# An antibody against an arginine-rich face of a DUF4873 protein

This site on a DUF4873 domain-containing protein from Actinomycetes poses a mixed chemical problem. Aromatic rings lie among arginines and aspartates, so a binder has to cover greasy surfaces while leaving the charged groups with polar partners or water. All structures and changes in binding described here are computed, not measured.

The target sequence is: MNSHSPHDDSDYIGSATVIIASNEVEVQVELRGFFQPIDGRFCWYGRVRQSDILDELLQGRRRSVVVRTRSGEAAGVIGDRDFWGRYRIQGRGRPPYPIPSSLEEVEATPG

The starting antibody Fv is: VH: QITLKESGPTLVKPTQTLTLTCTFSGFSLTTEDLGVSWIRQPPGKALEWLASILETGGKLYNPSLKSRLTVTKDTSKNQVVLTMTNMDPVDTATYYCARLTEQYFDYWGQGTLVTVSS VL: DIQMTQSPSSLSTSVGDRVTITCRASQDLGFAVAWYQQKPGKAPKLLIYDMIILHSGVASRFSGSGSGTDFTFTISSLQPEDVATYFCQQTKPGPLTFGQGTKLEIK

Co-folded model of the target and the binder:
């Protein structure tokens, strides 16, 4: 058995567009989230893979961002470059990826 | 199944160089987004991060100790080696190696106490 | 460097009690906090990362919370095996630093 990836239980791993002001940057992200116990509001966070374009745009600063995937968009904050050159990204409210809320009815596929 | 183990001398004299080896199993430093770090703990005191080496070969050092530290790896042997020069009695501590992920340490070795005295 | 200040430095309480330990950071950390348990003579064990996420195999009585510079670690119902020293760690970029620890004992 191979050892587990550090984020084996991420909610979303894949492509996204990070929008900073009017600049759109295609990136790879790894995101997860939780509902806050106090107010029930969803919080999401994770990492954006290293990008030379992001390095140039951010220049060590935290910036407001919109994160887009094929499932939606969400506002957040990006910054805090780690040892691997990845950026932390986080937001509150509905995330830019689908959340399993409940089992939907299983529908038979028409034949 | 993830384990790490520190080995090396337990007694060194002032001014000597300490060399410690971390041997680990259950993971490899070919796995993306992992590293191995050295952390020490003087008796009864807080943990102090010393150095990290990443799967990429990147090395990071505590700036207050950087001139005394060298970290290297041998990926084929699953080993990471720490060298710390000019040891002093204040460096007496338990030295741990630990797996680094996301800027925190998810698995630790048992530690080895290194005493620096005449 | 980011300083992490824990309180209290020691705590003695009864089995079944709720235990609360705090860490204060010299800078805003967001979610970048981890918590460790260290039993006497043993290595630290990761309990919580990213402020609230339980590491694999960690009992649900352990939890974390906080915001900005103030972070709280809670044991909802103290068990005899929880006698240990507990440490916070900031996980922001730069030199990684730890709190000085809180020694937890049972009356």
């Amino acid at each position: 058995m191979n050892s587990h990836s550090p984020h084996d239980d991420s909610d979303y791993i894949g492509s996204a567009t990070v929008i900073i002001a009017s600049n759109e940057v295609e990136v790879q992200v790894e995101l997860r989230g939780f509902f806050q116990p106090i107010d029930g509001r969803f919080c999401w966070y994770g990492r954006v893979r290293q990008s030379d374009i992001l390095d140039e745009l951010l220049q060590g600063r935290r910036r407001s961002v919109v994160v887009r995937t094929r499932s939606g968009e969400a506002a957040g904050v990006i910054g805090d470059r780690d040892f691997w050159g990845r950026y932390r990204i986080q937001g509150r409210g509905r995330p830019p990826y689908p959340i399993p809320s409940s089992l939907e009815e299983v529908e038979a596929t028409p034949g | 199944q993830i384990t790490l183990k520190e080995s090396g001398p337990t007694l060194v004299k002032p001014t000597q160089t300490l060399t410690l080896t971390c041997t680990f199993s259950g993971f490899s430093l070919t796995t993306e987004d992992l590293g191995v770090s050295w952390i020490r703990q003087p008796p009864g005191k807080a943990l102090e991060w010393l150095a990290s080496i990443l799967e990429t070969g990147g090395k990071l050092y505590n700036p207050s100790l950087k001139s005394r530290l060298t970290v290297t790896k041998d990926t084929s042997k699953n080993q990471v080696v720490l060298t710390m020069t000019n040891m002093d009695p204040v460096d007496t501590a338990t030295y741990y190696c630990a797996r680094l992920t996301e800027q925190y340490f998810d698995y630790w070795g048992q530690g080895t106490l290194v005493t620096v005295s005449s | 460097d980011i300083q992490m200040t824990q309180s209290p430095s020691s705590l003695s309480t009864s089995v079944g009690d709720r235990v609360t330990i705090t860490c204060r950071a010299s800078q805003d950390l967001g979610f970048a906090v981890a918590w460790y348990q260290q039993k006497p003579g043993k290595a630290p064990k990761l309990l919580i990362y990213d402020m609230i996420i339980l590491h694999s195999g960690v009992a649900s009585r352990f939890s974390g919370s906080g915001s900005g510079t103030d972070f709280t670690f809670t044991i909802s119902s103290l068990q005899p095996e929880d006698v240990a020293t507990y440490f916070c760690q900031q996980t922001k970029p730069g030199p990684l630093t730890f709190g000085q620890g809180t020694k937890l004992e049972i009356k």

Numbering runs sequentially along each chain, without an antibody numbering scheme. At the start, heavy-chain leucines gather around target F83 and W84, the light chain covers target F34 and Y45, and acidic residues from both chains meet the arginines.

## Light-chain CDR2 and heavy-chain CDR3

The first step combines heavy-chain F27N with light-chain I52W, and the predicted interaction with the target is weakened. The phenylalanine has no steady target contact, while the isoleucine rests against target F34. The variant cannot be placed reliably on the target, so contacts offer no explanation, and either mutation could be responsible.

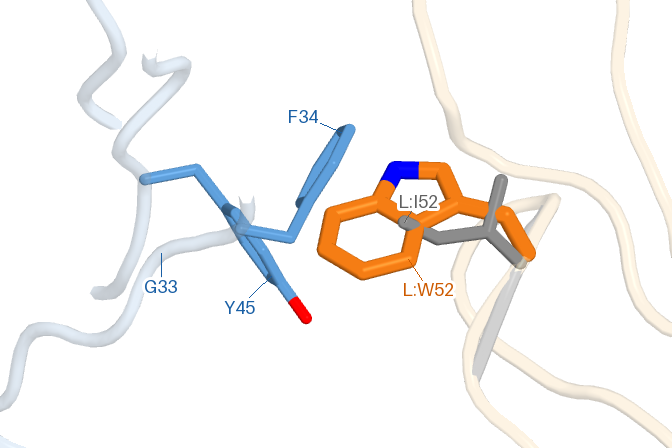
Light-chain I52W, overlaid on the earlier pose near target F34 and Y45, with the old side chain gray, the new one orange and target residues blue. Here and below, any dashes link polar atoms that lie close in one sampled model; a bond that most other predictions lack is treated as absent in the text.

Think of light-chain I52P as a neutral mutation for predicted binding. Proline touches target F34 as isoleucine does, suggesting that either small hydrocarbon surface can supply this contact. The starting design stays.

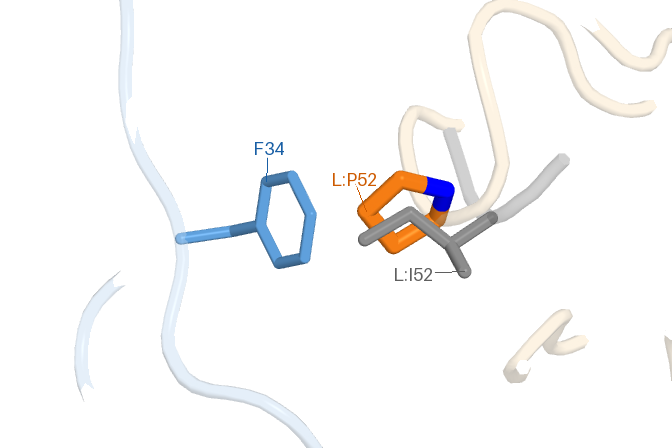
Light-chain I52P beside target F34.

Once heavy-chain Q103W and light-chain I52L are introduced, the antibody is predicted to bind more weakly. The glutamine lies against target D82 and F83 and hydrogen-bonds to the latter's backbone. A bulky indole might disturb that arrangement, but with two changes and no trustworthy pose, the cause remains open. Neither is kept.

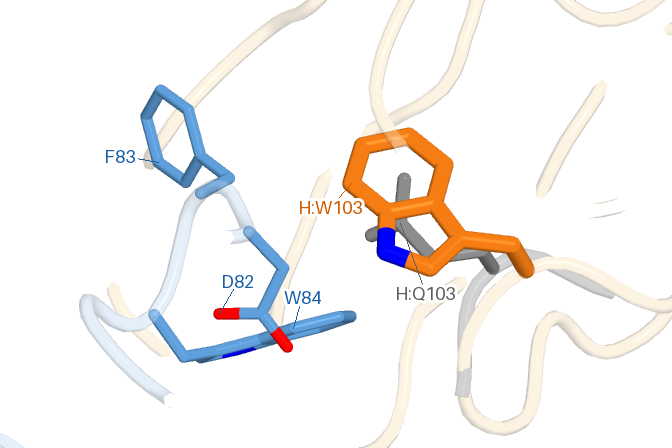
Heavy-chain Q103W near target D82, F83 and W84.

In the light-chain I52H variant, the modelled interaction is strengthened. Histidine keeps the contact with target F34 and adds both packing and a hydrogen bond to target Y45. A compact ring with polar nitrogens plausibly suits a patch offering aromatic faces and a hydroxyl. This becomes the best design so far.

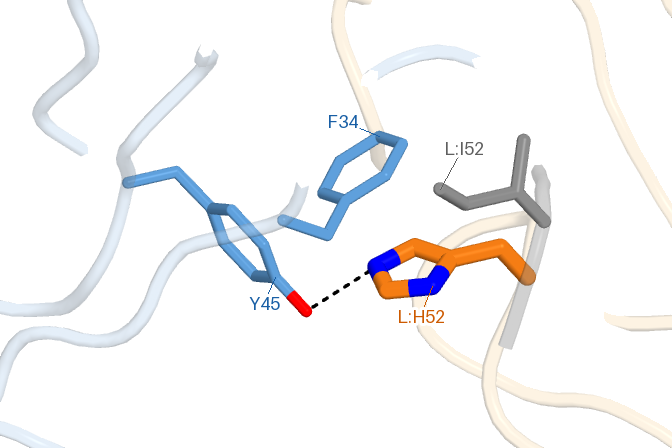
Light-chain I52H with target F34 and Y45.

Think of heavy-chain E102N as a predicted upgrade to binding, and it too is carried forward. Glutamate hydrogen-bonds to target H7 and forms salt bridges with target R47 and R86, but also sits near the negative charge of target D82. Asparagine simply leans on target R47 and hydrogen-bonds to target R86. A shorter polar group may reach the arginine without unfavorably approaching the aspartate. The gain comes despite losses elsewhere, including the salt bridge from light-chain D28 to target R62.

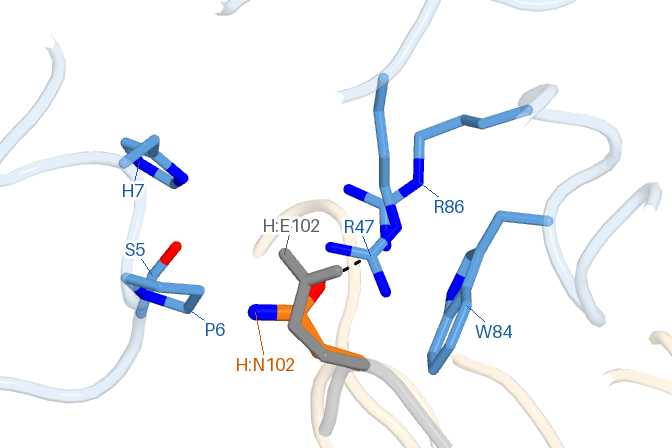
Heavy-chain E102N among target H7, R47 and R86.

## Around the target's F83 loop

With heavy-chain L60W and Q103L introduced, the antibody is expected to bind neither more tightly nor more weakly. Tryptophan takes over leucine's contact with target F83. The new leucine meets target F83 and W84 but gives up glutamine's backbone hydrogen bond, and light-chain L96 loses touch with target F83. Gains and losses may cancel, and the pair is set aside.

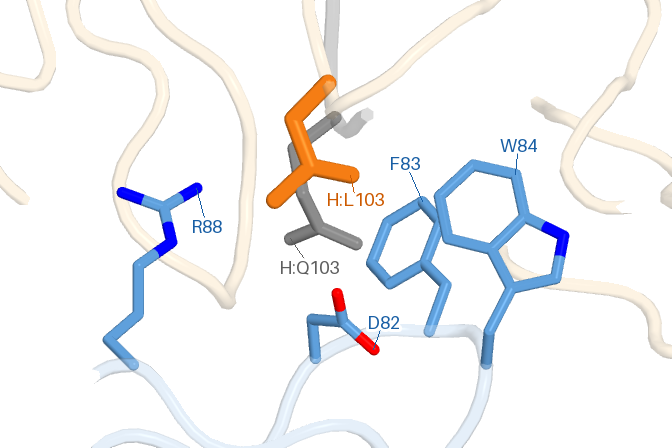
Heavy-chain Q103L near target D82, F83 and W84.

In the variant carrying heavy-chain Q103Y and light-chain P93H, the computed interaction is preserved. Tyrosine retains glutamine's contacts, including the hydrogen bond, and also reaches target W84. Histidine touches only target D80, where proline spans target D80 through D82, and heavy-chain W49 comes away from target F83. The packing is rearranged without evident benefit, so neither mutation is retained.

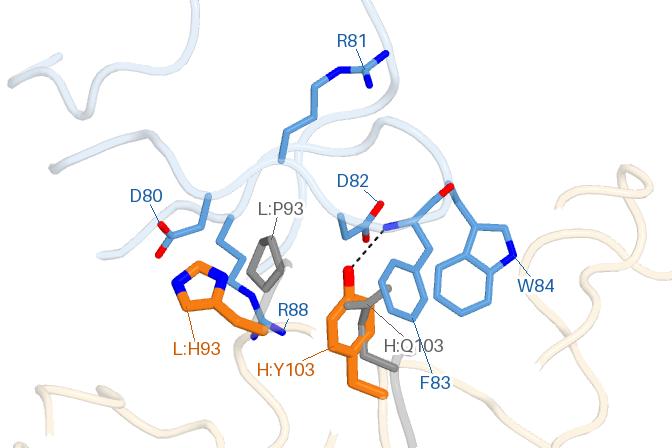
Heavy-chain Q103Y and light-chain P93H along target D80 through W84.

Heavy-chain N102I is best seen as a downgrade to predicted binding. Isoleucine keeps the contact with target R47 and adds target P6, but cannot hydrogen-bond to target R86. That polar partnership appears to be worth more than extra hydrocarbon packing, and asparagine stays.

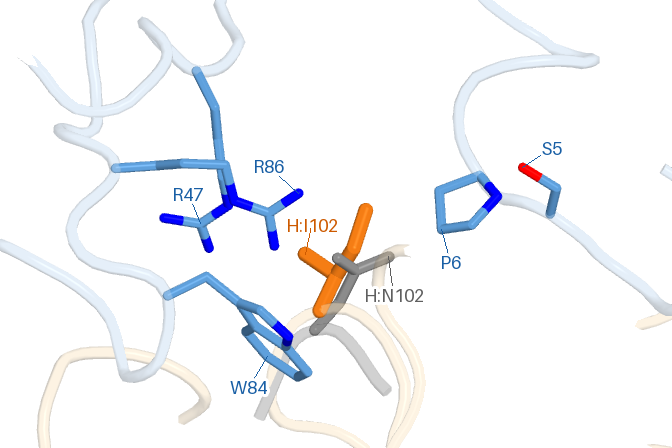
Heavy-chain N102I with target P6, R47 and R86.

## The CDR1 and CDR3 loops of both chains

Once heavy-chain E32R and light-chain A32S are introduced, the antibody becomes a tighter binder in the prediction, and both are kept. Serine hydrogen-bonds to target R88, which alanine only grazes. The arginine is harder to rationalize: it replaces a salt bridge to target R49 with packing between like charges. Guanidinium groups can stack, but this step cannot tell us whether the arginine helps or is merely tolerated. Elsewhere, light-chain F31 and M51 gain contacts with target C43 and F34, respectively.

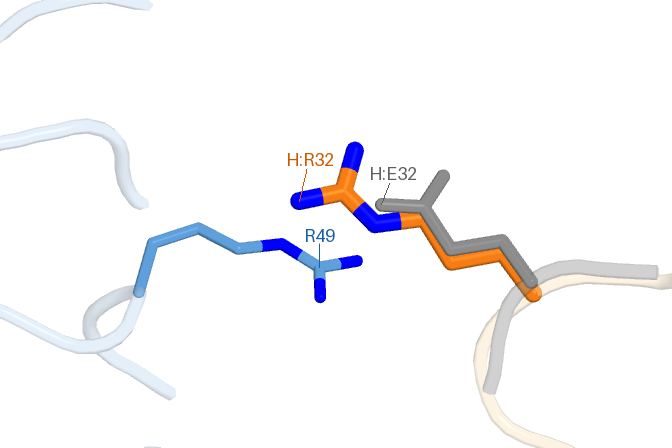
Heavy-chain E32R beside target R49.

In the light-chain G94A variant, the predicted interaction is strengthened. Glycine scarcely reaches target F83, whereas alanine sets a methyl group against it, probably filling a small gap and perhaps stiffening the loop. New hydrogen bonds form elsewhere to target W84 and R88, although some packing against target R47 and D80 is lost. Alanine joins the best design so far.

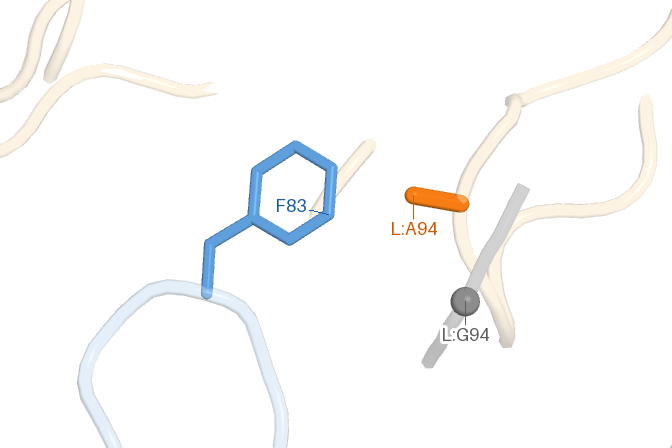
Light-chain G94A beside target F83.

Think of heavy-chain R99I with T101L as neutral for modelled binding. The arginine only brushes target H4, and its replacement has no persistent contact. Leucine exchanges threonine's packing against target P6 for a glancing touch on target W84. The added hydrocarbon seems to find little to cover, and the pair is dropped.

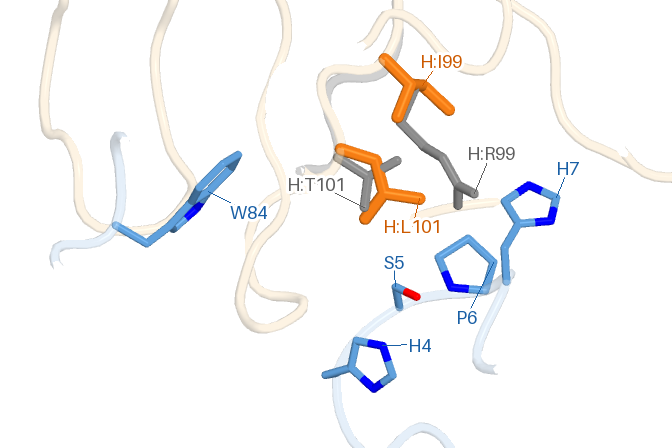
Heavy-chain R99I and T101L near target H4, P6 and W84.

## The strands bearing target R32, F34 and Y45

Once light-chain I53M and T91Q are in place, the antibody is predicted to bind more tightly, and both carry forward. Methionine keeps isoleucine's contact with target R32 and extends to target D9. Glutamine, like threonine, has a backbone hydrogen bond with target R88. Nearby, light-chain D50 gains a salt bridge to target R32, and light-chain H52 regains packing and a hydrogen bond with target Y45. Methionine's flexibility may let this loop settle better, though neither mutation is tested alone.

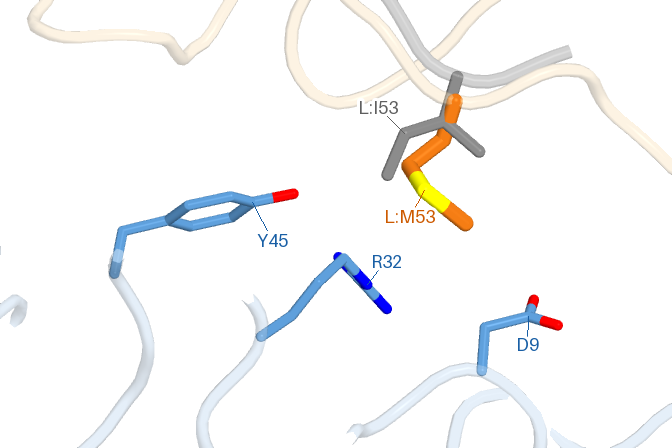
Light-chain I53M with target D9, R32 and Y45.

In the light-chain H52P variant, the computed interaction is greatly weakened. Histidine by now touches target R32, F34 and Y45 and hydrogen-bonds to the tyrosine, while proline reaches only target F34. The pose shifts, and light-chain F31 loses both aromatic partners. Proline matches isoleucine in the starting design, so the large penalty here probably reflects the network that has formed around histidine, which stays.

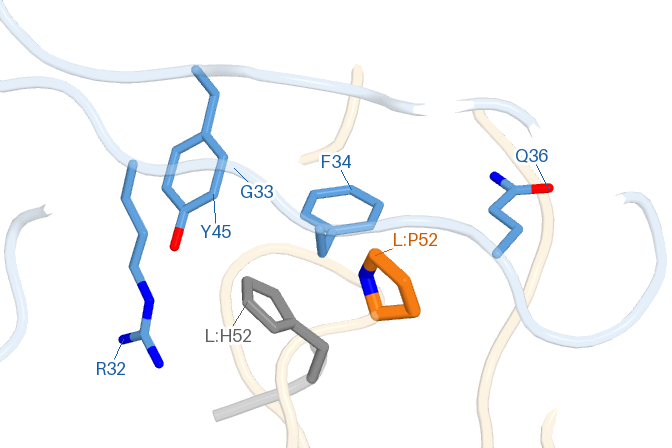
Light-chain H52P near target R32, F34 and Y45.

Think of light-chain F31Y together with H52P as a large downgrade to expected binding. Proline again contacts only target F34. Where phenylalanine covers target F34, C43 and Y45, tyrosine lies against target Q90 instead. Since proline alone is already very costly, we learn only that tyrosine does not rescue it. Both are discarded.

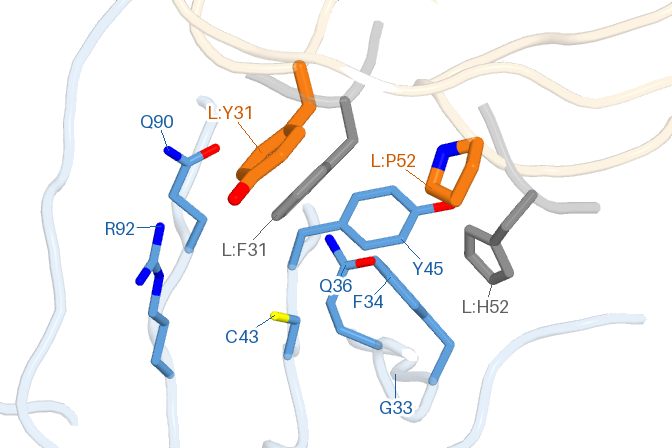
Light-chain F31Y and H52P around target F34, C43, Y45 and Q90.

## Heavy-chain CDR3 at target R86

Once heavy-chain N102D is introduced, predicted binding is neither tighter nor weaker. The hydrogen bond to target R86 becomes a salt bridge, while heavy-chain D33 comes near the like charge of target E30. A negative charge is evidently acceptable here, which suggests that glutamate's drawback is its length and where that puts the charge. Asparagine is retained.

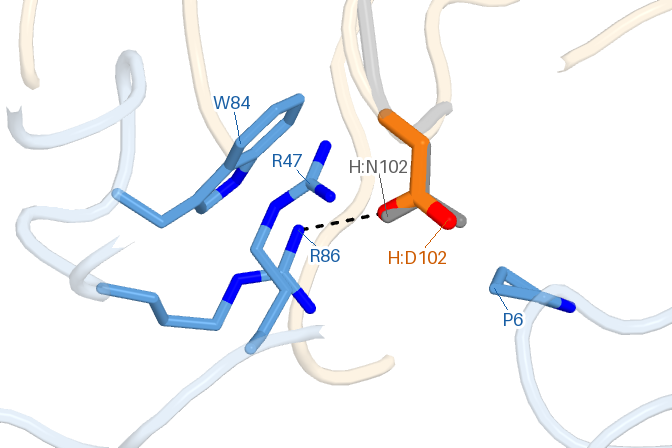
Heavy-chain N102D with target R47, W84 and R86.

## The whole interface

The best design overall carries heavy-chain E32R and E102N with light-chain A32S, I52H, I53M, T91Q and G94A. It is predicted to bind far better than the start, with a confidently modelled interface.

Its sequence is: VH: QITLKESGPTLVKPTQTLTLTCTFSGFSLTTRDLGVSWIRQPPGKALEWLASILETGGKLYNPSLKSRLTVTKDTSKNQVVLTMTNMDPVDTATYYCARLTNQYFDYWGQGTLVTVSS VL: DIQMTQSPSSLSTSVGDRVTITCRASQDLGFSVAWYQQKPGKAPKLLIYDMHMLHSGVASRFSGSGSGTDFTFTISSLQPEDVATYFCQQQKPAPLTFGQGTKLEIK

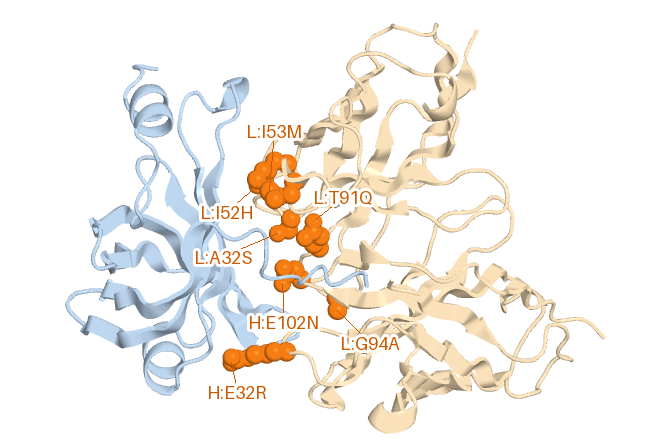
The final complex, with the target pale blue, the binder pale orange and side chains that differ from the start as orange spheres.

The predictions favor a hydrophobic enclosure for target F83 and W84, built from heavy-chain W49, L54, L60 and L100 and light-chain A94 and L96, with heavy-chain Q103 hydrogen-bonding to the loop's backbone. One well-placed methyl helps here, whereas the combinations with larger rings bring no gain. At target F34 and Y45, they favor light-chain F31 beside a compact, hydrogen-bonding ring at light-chain position 52, supported by light-chain D50, M51 and M53.

Among the target's arginines, the favored design keeps acids at heavy-chain D33 and light-chain D28 and D50, and offers target R86 a short polar side chain at heavy-chain position 102, where asparagine or aspartate serves. The predictions argue against isoleucine or the longer glutamate there, and most strongly against replacing light-chain H52 with proline.